# Designing a minibinder against TsaE

The target is the tRNA threonylcarbamoyladenosine biosynthesis protein TsaE from Nocardiaceae.

Target sequence: MTDHRMLTTVDDTEALGRELAGQLQAGDLVILDGPLGAGKTALTRGIAAGLGVEGRVSSPTFIIARQHRAGAHPGAVALVHVDAYRLGGDLDELDALDLDTDLDHAVVVVEWGLGVVEHLADRHLRVQLRREPESDVRTAEWEWIAAN

Starting binder: SLRERVREFREELEEALAEIEEQRAAGNPRYSIFSWHAFRSVLERRLPALAGRVRARMERAGVTRENPNVEKLVRIMEEIEREAQ

The predicted pose of the binder on its target:
């Protein structure tokens, strides 16, 4: 079943991220797909906030992956944030990240991960973001996908 | 201008260096992984006229994919920025 949401502002995108975090736990893989500027990093900020991670969530141009530790409060979950576009299709660099180990204790969110990282988990949350051509409005569709 | 493009590129490298140092100080050396691919691609796309000079300085400084040193990359770009007058 595919869920759908219209996102009028960046705050709406971050709020959706907080909502999705309520469905996530350590071991979960989230794959974010969509064009540049569609809100993938804003959604990740929302997820991070909902998981209760420490520190800022940003997307520096030259960083592939970073970890955000769980905050101090009960139920906080760590987040590993990856931008697979920055791999440029280099599967050796993907293997070097060792994301399987991260899934033992964190939620792993991969921007641009469609077709790249599905094999890492038995299921993943797929989120597709789009920009509407005549406005600043974004849309999101999401669905849990089983590996088989 | 060329100098402005070099400054922007250097500032993005400084952001990456700050992130790497932050993760190292937090005891997470495996994370905040520098993207060699993004570095090369952006260098060639934004600064094609300088790419050869950057690579030559990287070679002399021993900065490679196997031995990335983002601090040295920042210093190299600072030198090139000054020369881009």
């Amino acid at each position: 079943m595919t869920d759908h949401r219209m996102l009028t502002t960046v705050d709406d995108t971050e709020a959706l991220g907080r909502e999705l975090a309520g469905q996530l736990q350590a071991g979960d893989l989230v794959i974010l797909d969509g064009p540049l500027g569609a809100g993938k990093t804003a959604l990740t900020r929302g997820i991070a906030a909902g998981l209760g991670v420490e520190g800022r969530v940003s997307s520096p141009t030259f960083i592939i992956a970073r970890q955000h530790r769980a905050g101090a409060h009960p139920g906080a979950v760590a987040l590993v944030h990856v931008d697979a576009y920055r791999l440029g299709g280099d599967l050796d660099e993907l293997d070097a990240l060792d994301l399987d180990t991260d899934l033992d204790h964190a939620v792993v969110v991969v921007e641009w991960g469609l077709g790249v990282v599905e094999h890492l988990a038995d299921r993943h949350l797929r989120v597709q973001l789009r920009r509407e051509p005549e406005s600043d409005v974004r849309t999101a569709e999401w669905e849990w996908i089983a590996a088989n | 201008s060329l100098r402005e493009r070099v400054r922007e590129f250097r500032e993005e490298l400084e952001e990456a260096l700050a992130e790497i140092e932050e993760q190292r100080a937090a005891g997470n050396p495996r994370y905040s992984i520098f993207s060699w691919h993004a570095f090369r691609s952006v260098l060639e796309r934004r600064l094609p006229a300088l790419a050869g000079r950057v690579r030559a300085r990287m070679e002399r400084a021993g900065v490679t994919r196997e031995n990335p040193n983002v601090e040295k990359l920042v210093r190299i770009m600072e030198e090139i920025e000054r020369e881009a007058q």

Every structure and binding effect here is a computational prediction, with no experimental measurement behind it.

## Step 1: aspartate in place of Ala16, serine in place of Ile33

The binder's Ala16 rests against the target's Ile63, while its loop residue Ile33 touches target Leu97 and forms backbone hydrogen bonds with Ile64 and Ala65. Can polar residues serve here?

The variant is a poorer predicted binder, so the start remains the running best. Asp16 gains a salt bridge to target Arg66 and a hydrogen bond to Phe62's backbone, but Ser33 loses its predecessor's grip, which may cost more.

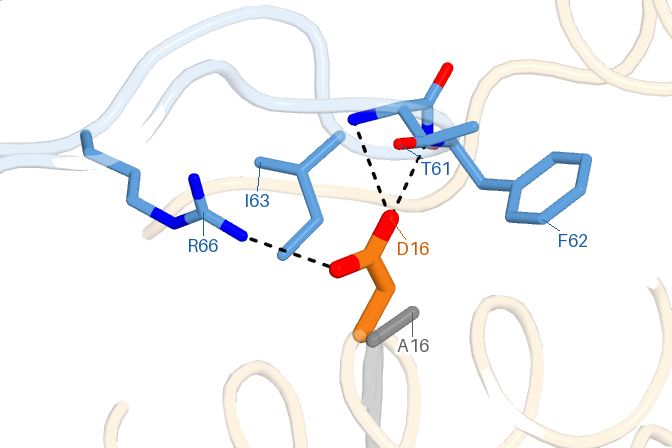
Aspartate in place of Ala16 near target Phe62, Ile63 and Arg66, with the old side chain gray, the new one orange and target residues blue. Throughout, dashed lines are the polar contacts of just the one model drawn; the text follows the consensus of the predictions, so the two can differ.

## Step 2: alanine in place of Ser32, arginine in place of Ser41

Ser32 pairs backbone to backbone with the target's Ala65; Ser41 has no lasting contact. Does changing these serines matter?

Predicted binding is essentially unchanged, and neither mutation is kept. Both newcomers only graze the target, suggesting that these positions contribute little.

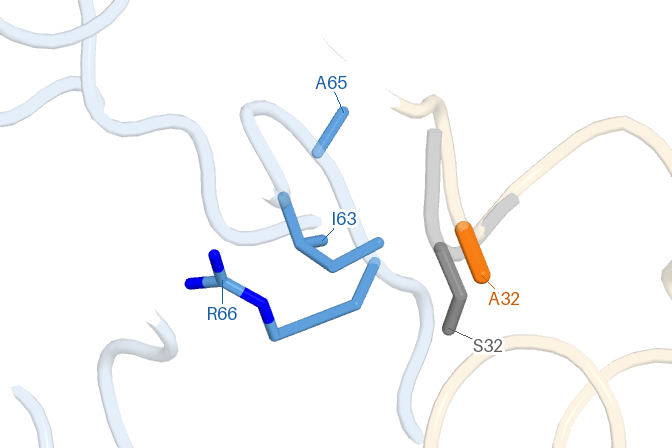
Alanine in place of Ser32, near target Ile63, Ala65 and Arg66.

## Step 3: arginine in place of Ala16, lysine in place of Tyr31

Ala16 touches the target's Ile63, and Tyr31 lies against target Arg66, Gln67 and Asp102, hydrogen-bonding to the last. How do two positive charges fare?

They are predicted to diminish binding sharply, leaving no reliable placement on the target. Losing the ring, or bringing arginine near target Arg66, could be responsible.

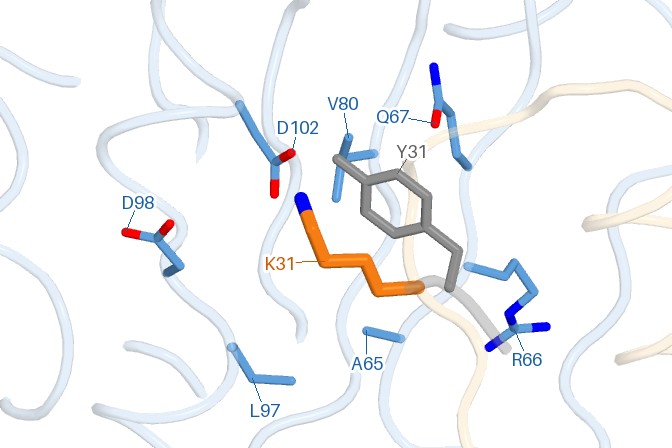
Lysine in place of Tyr31, overlaid on the earlier pose near target Arg66, Gln67 and Asp102.

## Step 4: histidine in place of Glu15 and of Phe34

Glu15 leans on the target's Pro60, and Phe34 on its Phe62. Can histidine fill both roles?

This design is predicted to bind far worse, and its position is uncertain. A more polar ring may suit Phe62 poorly, though the mutations cannot be separated.

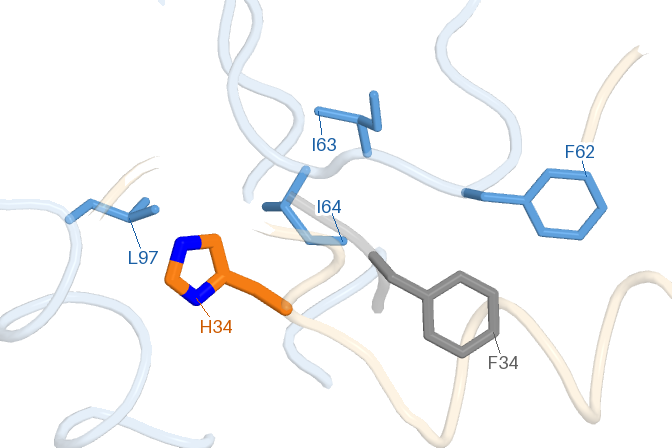
Histidine in place of Phe34, near target Phe62, Ile63 and Ile64.

## Step 5: aspartate in place of Ala16, isoleucine in place of Glu19, serine in place of Ile33

Glu19, like Ala16, touches the target's Ile63, while Ile33 meets target Ile64, Ala65 and Leu97. What happens when isoleucine joins the first step's mutations?

The trio is a better predicted binder and becomes the running best. Ile19 covers target Pro60, Ile63 and Arg66; Asp16 hydrogen-bonds to the backbone of target Thr61 and Phe62; Ser33 keeps the backbone bond to Ile64. Only Ile19 differs from step 1, so it earns the credit in this setting, probably by matching a largely nonpolar patch.

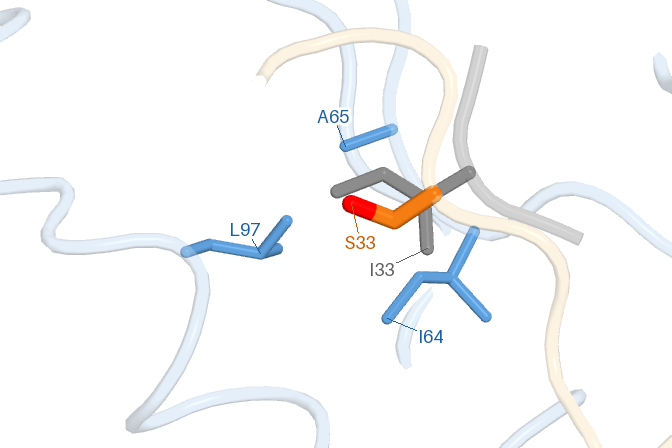
Serine in place of Ile33, near target Ile64, Ala65 and Leu97.

## Step 6: arginine in place of Glu22, alanine in place of Ser35

In the running best, Glu22 forms a salt bridge with the target's Arg66, and Ser35 hydrogen-bonds to target Glu93 and Phe62's backbone. Are these links dispensable?

The pair is predicted to diminish binding greatly, and no dependable pose emerges. Arg22 would repel its former partner and alanine has no hydroxyl; either could explain it.

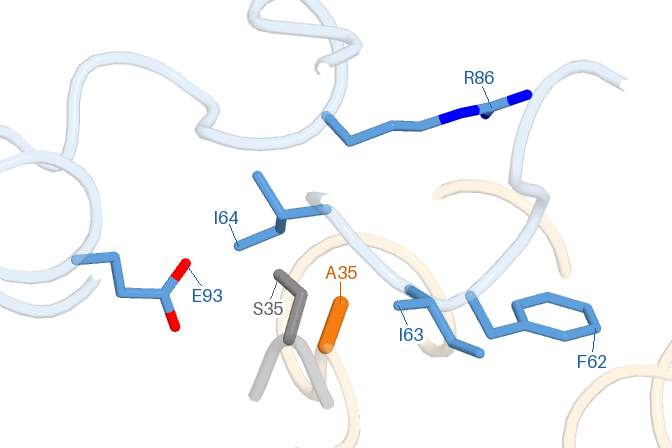
Alanine in place of Ser35, near target Phe62, Arg86 and Glu93.

## Step 7: serine in place of Asp16, isoleucine in place of Ser33

Asp16 bonds to the backbone of target Thr61 and Phe62, and Ser33 to that of target Ile64. What does this exchange bring?

Predicted binding holds about level, so the running best stands. Ser16 gives up the hydrogen bonds while Ile33 regains target Leu97, and the effects may cancel.

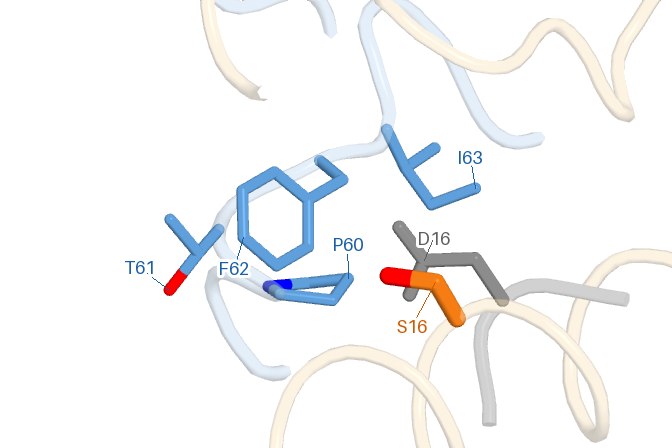
Serine in place of Asp16, near target Pro60, Thr61, Phe62 and Ile63.

## Step 8: glutamine in place of Ile20, leucine in place of Arg30, alanine in place of Ser33

Ile20 sits against the target's Ile63, and Ser33 bonds to its Ile64. Arg30 has a salt bridge to target Asp102 and a hydrogen bond to Leu97's backbone. Can all three be replaced?

The result is a poorer predicted binder. Gln20 and Ala33 only brush the target and Leu30 lets go, so the loss may be shared.

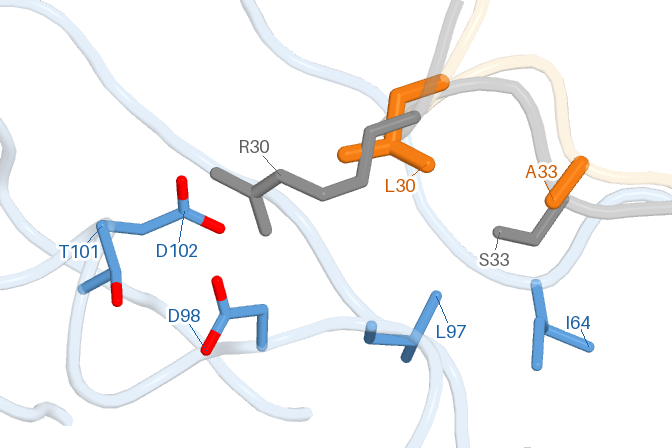
Alanine in place of Ser33 and leucine in place of Arg30, near target Ile64, Leu97 and Asp102.

## Step 9: arginine in place of Ile19, phenylalanine in place of Tyr31, alanine in place of Ser32

Ile19 covers the target's Pro60, Ile63 and Arg66. Tyr31 touches target Gln67 and Val80 and bonds to Asp102, while Ser32 now has no steady partner. How does this combination do?

It is predicted to bind much worse, with no trustworthy pose. Likely suspects are the positive charge near Arg66 and the missing hydroxyl for Asp102.

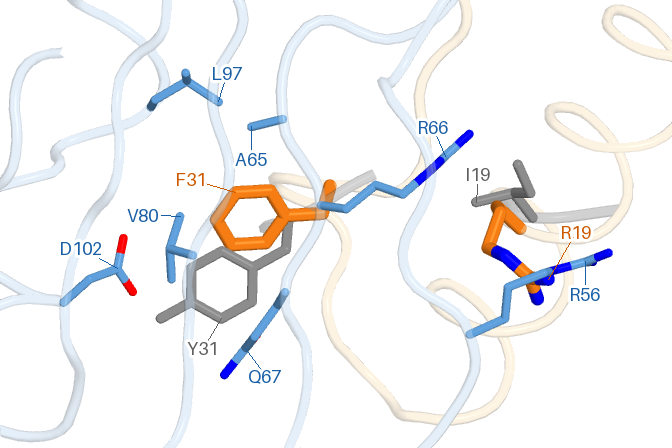
Phenylalanine in place of Tyr31 and arginine in place of Ile19, near target Arg66, Gln67, Val80 and Asp102.

## Step 10: valine in place of Ala26, lysine in place of Ser35

Ala26's backbone bonds to the target's Arg69, and Ser35 links target Phe62 and Glu93. Is there room for larger residues?

The design is a far poorer predicted binder and cannot be placed reliably. Lysine could in principle pair with Glu93 but may be too long here; valine's share is unknown.

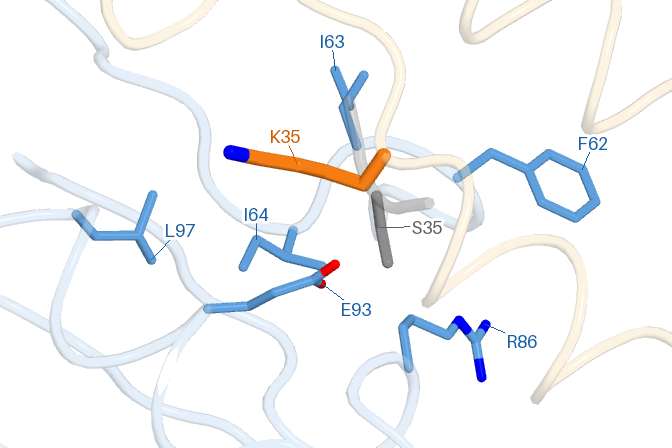
Lysine in place of Ser35, near target Phe62, Arg86 and Glu93.

## Step 11: tryptophan in place of Phe9, serine in place of Arg30

Phe9 packs against the target's Phe62, and Arg30 holds its Leu97 and Asp102. What follows from enlarging one and shrinking the other?

Together they are predicted to diminish binding markedly. Trp9 still meets Phe62, but Ser30 has no stable contact, pointing toward the lost salt bridge and hydrogen bond.

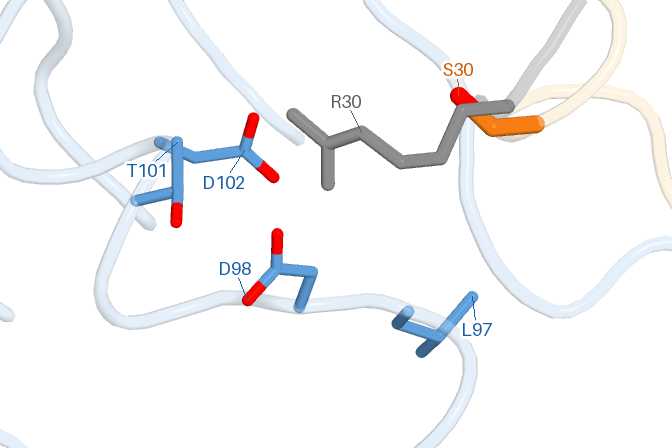
Serine in place of Arg30, near target Leu97, Asp98 and Asp102.

## Step 12: arginine in place of Gln23, leucine in place of Arg30

Gln23 hydrogen-bonds to the backbone of target Gln67, and Arg30 pairs with target Asp102. Can the positive charge move from loop to helix?

This variant is predicted to bind far worse, without a convincing pose. Leucine cannot form the salt bridge, and the fall is steeper than in step 8, so Arg23 may hurt too.

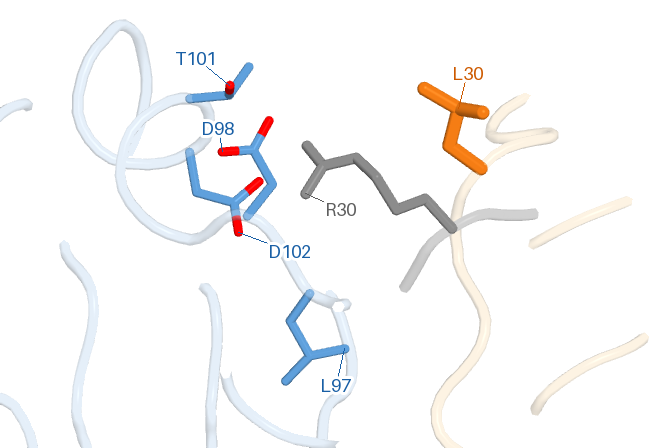
Leucine in place of Arg30, overlaid on the earlier pose near target Leu97 and Asp102.

## Step 13: proline in place of Arg30, serine in place of Phe34

Arg30 reaches the target's Leu97 and Asp102, and Phe34 adjoins its Phe62. Does the loop tolerate these substitutions?

The outcome is a much poorer predicted binder whose placement is doubtful. A charge pair and an aromatic contact presumably vanish together, and proline may distort the loop.

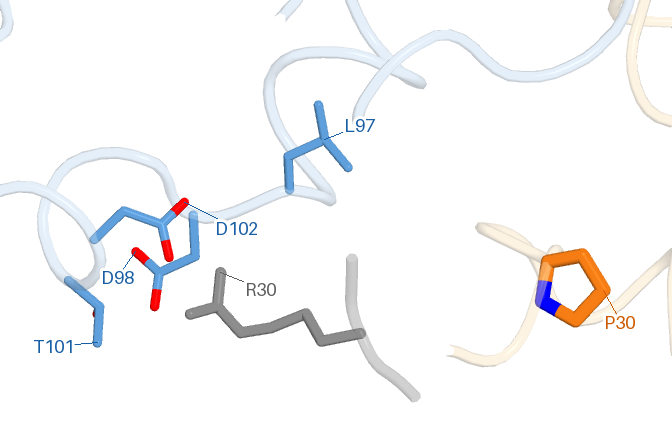
Proline in place of Arg30, overlaid on the earlier pose near target Leu97 and Asp102.

## Step 14: lysine in place of Glu12, glutamate in place of His37

Glu12 hydrogen-bonds to the target's Thr61. His37 bonds to target Leu87 and Glu93 and touches Gly88 and Asp90. How are the new charges received?

The design is predicted to bind worse. Lys12 makes only glancing contact, while Glu37 loses the hydrogen bonds and sits beside the negative Asp90, probably repelling it.

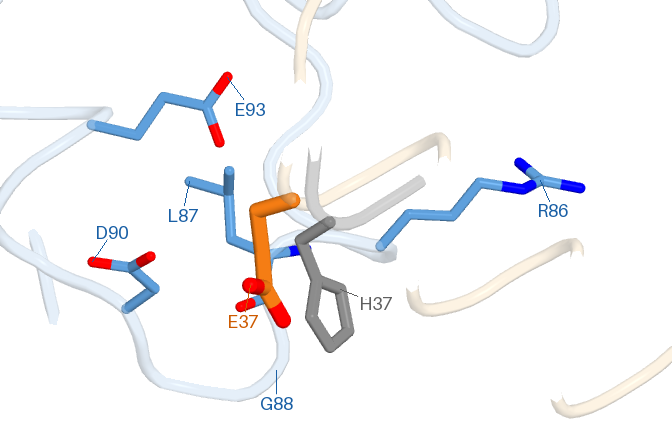
Glutamate in place of His37, near target Leu87, Asp90 and Glu93.

## Step 15: lysine in place of Glu12, tyrosine in place of Ala26

Glu12 bonds to the target's Thr61, and Ala26 meets its Arg69 through the backbone. What does lysine do with this companion?

The pair is predicted to boost binding and becomes the running best. Lys12 rests on Thr61, Tyr26 lies against Arg69, and the binder's Gln23 adds contact with target Arg66. Aromatic rings pair well with arginine, which may help, though neither mutation is tested alone. Lys12's presence here also casts further suspicion on Glu37 in step 14.

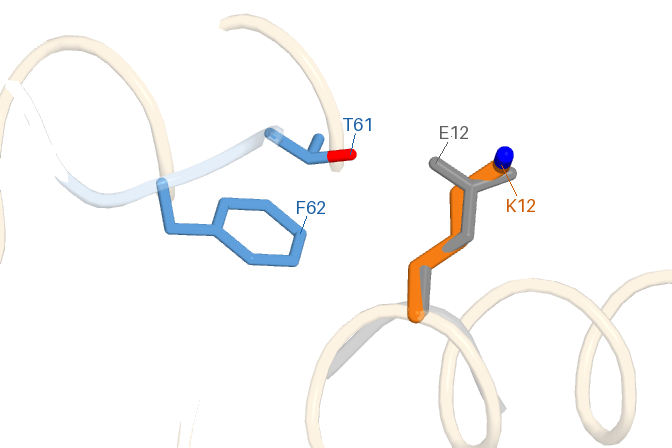
Lysine in place of Glu12, near target Thr61 and Phe62.

## Step 16: alanine in place of Lys12, arginine in place of Tyr26

Lys12 and Tyr26 lie against the target's Thr61 and Arg69, respectively. Will other side chains do as well?

The variant is a poorer predicted binder. Ala12 scarcely reaches the target, Arg26 offers Arg69 only a backbone bond, and the binder's Gln23 loses target Arg66 and Gln67. Reduced packing is a plausible cause.

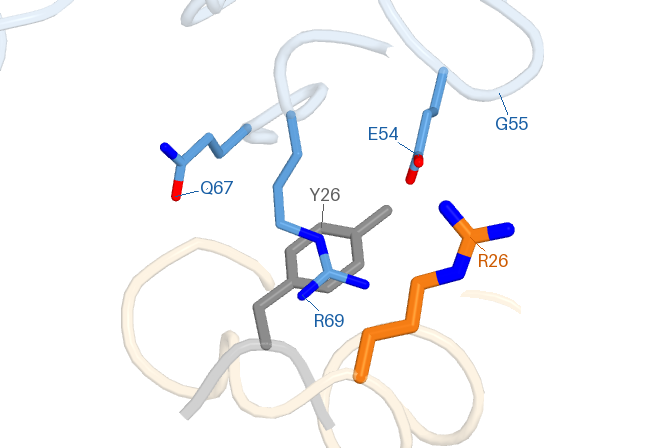
Arginine in place of Tyr26, near target Gln67 and Arg69.

## Step 17: lysine in place of Arg30, alanine in place of Ser32

Arg30 now bonds to the backbone of target Leu97 and Asp98 besides pairing with Asp102; Ser32 has no regular partner. Do these conservative mutations make a difference?

The design is predicted to bind better, and both enter the running best. Lys30 retains Leu97 and the salt bridge, while Ala32 stays uninvolved. The binder's Gln23 and Tyr31 gain packing on target Gln67 and Ala65, although Ser33 loses its backbone bond. These contacts do not clearly explain the gain.

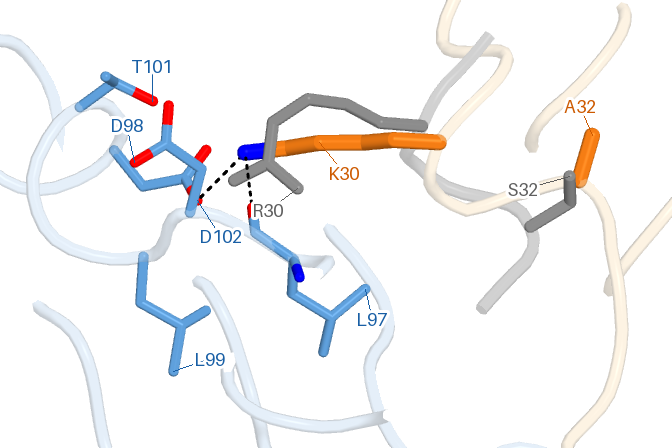
Lysine in place of Arg30 and alanine in place of Ser32, near target Leu97, Asp98 and Asp102.

## Step 18: aspartate in place of Lys30, histidine in place of Ser35

Lys30 pairs with the target's Asp102, and Ser35 bonds to its Phe62 and Glu93. What do a reversed charge and a ring produce?

They are predicted to diminish binding steeply. Asp30 loses the salt bridge. His35 keeps the Phe62 bond and touches target Ile64, Arg86 and Leu87, but binder positions 35 to 37 all lose hydrogen bonds to Glu93. Both losses probably count.

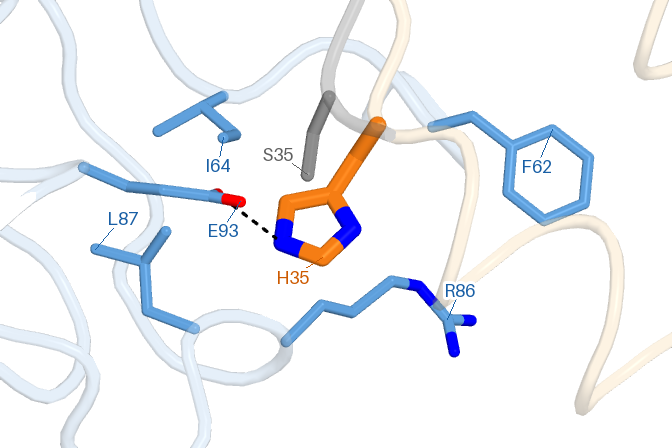
Histidine in place of Ser35, near target Phe62, Ile64, Arg86 and Glu93.

## What TsaE wants from a binder

The overall best comes from step 17, carrying Lys12, Asp16, Ile19, Tyr26, Lys30, Ala32 and Ser33. It is a far better predicted binder than the start, with a confidently modelled interface.

Final binder: SLRERVREFREKLEEDLAIIEEQRAYGNPKYASFSWHAFRSVLERRLPALAGRVRARMERAGVTRENPNVEKLVRIMEEIEREAQ

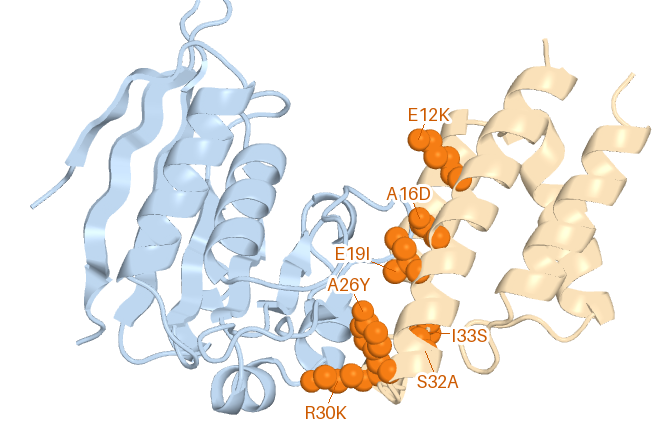
The final complex, with the target pale blue, the binder pale orange and side chains that differ from the start as orange spheres.

The predictions favor nonpolar cover for the target's Pro60, Phe62 and Ile63. The binder's Phe9, Leu13, Phe34, Phe39 and Val42 gather around Phe62, while Ile19 and Ile20 meet Ile63. Ile19 has the clearest individual support; most other preferences are inferred from combined mutations.

Around this core, they favor a positive residue at binder position 30 and tyrosine at 31 for target Asp102, a small hydroxyl at 35 and histidine at 37 near target Glu93, and an aromatic ring at 26 against target Arg69. The binder's Glu22 and Gln23 complement target Arg66 and Gln67, while positions 16, 32 and 33 allow some latitude.

The predictions argue against removing the positive charge at binder position 30, replacing Ser35, making Phe34 polar, placing an acid beside target Asp90, or crowding target Arg66 with arginines.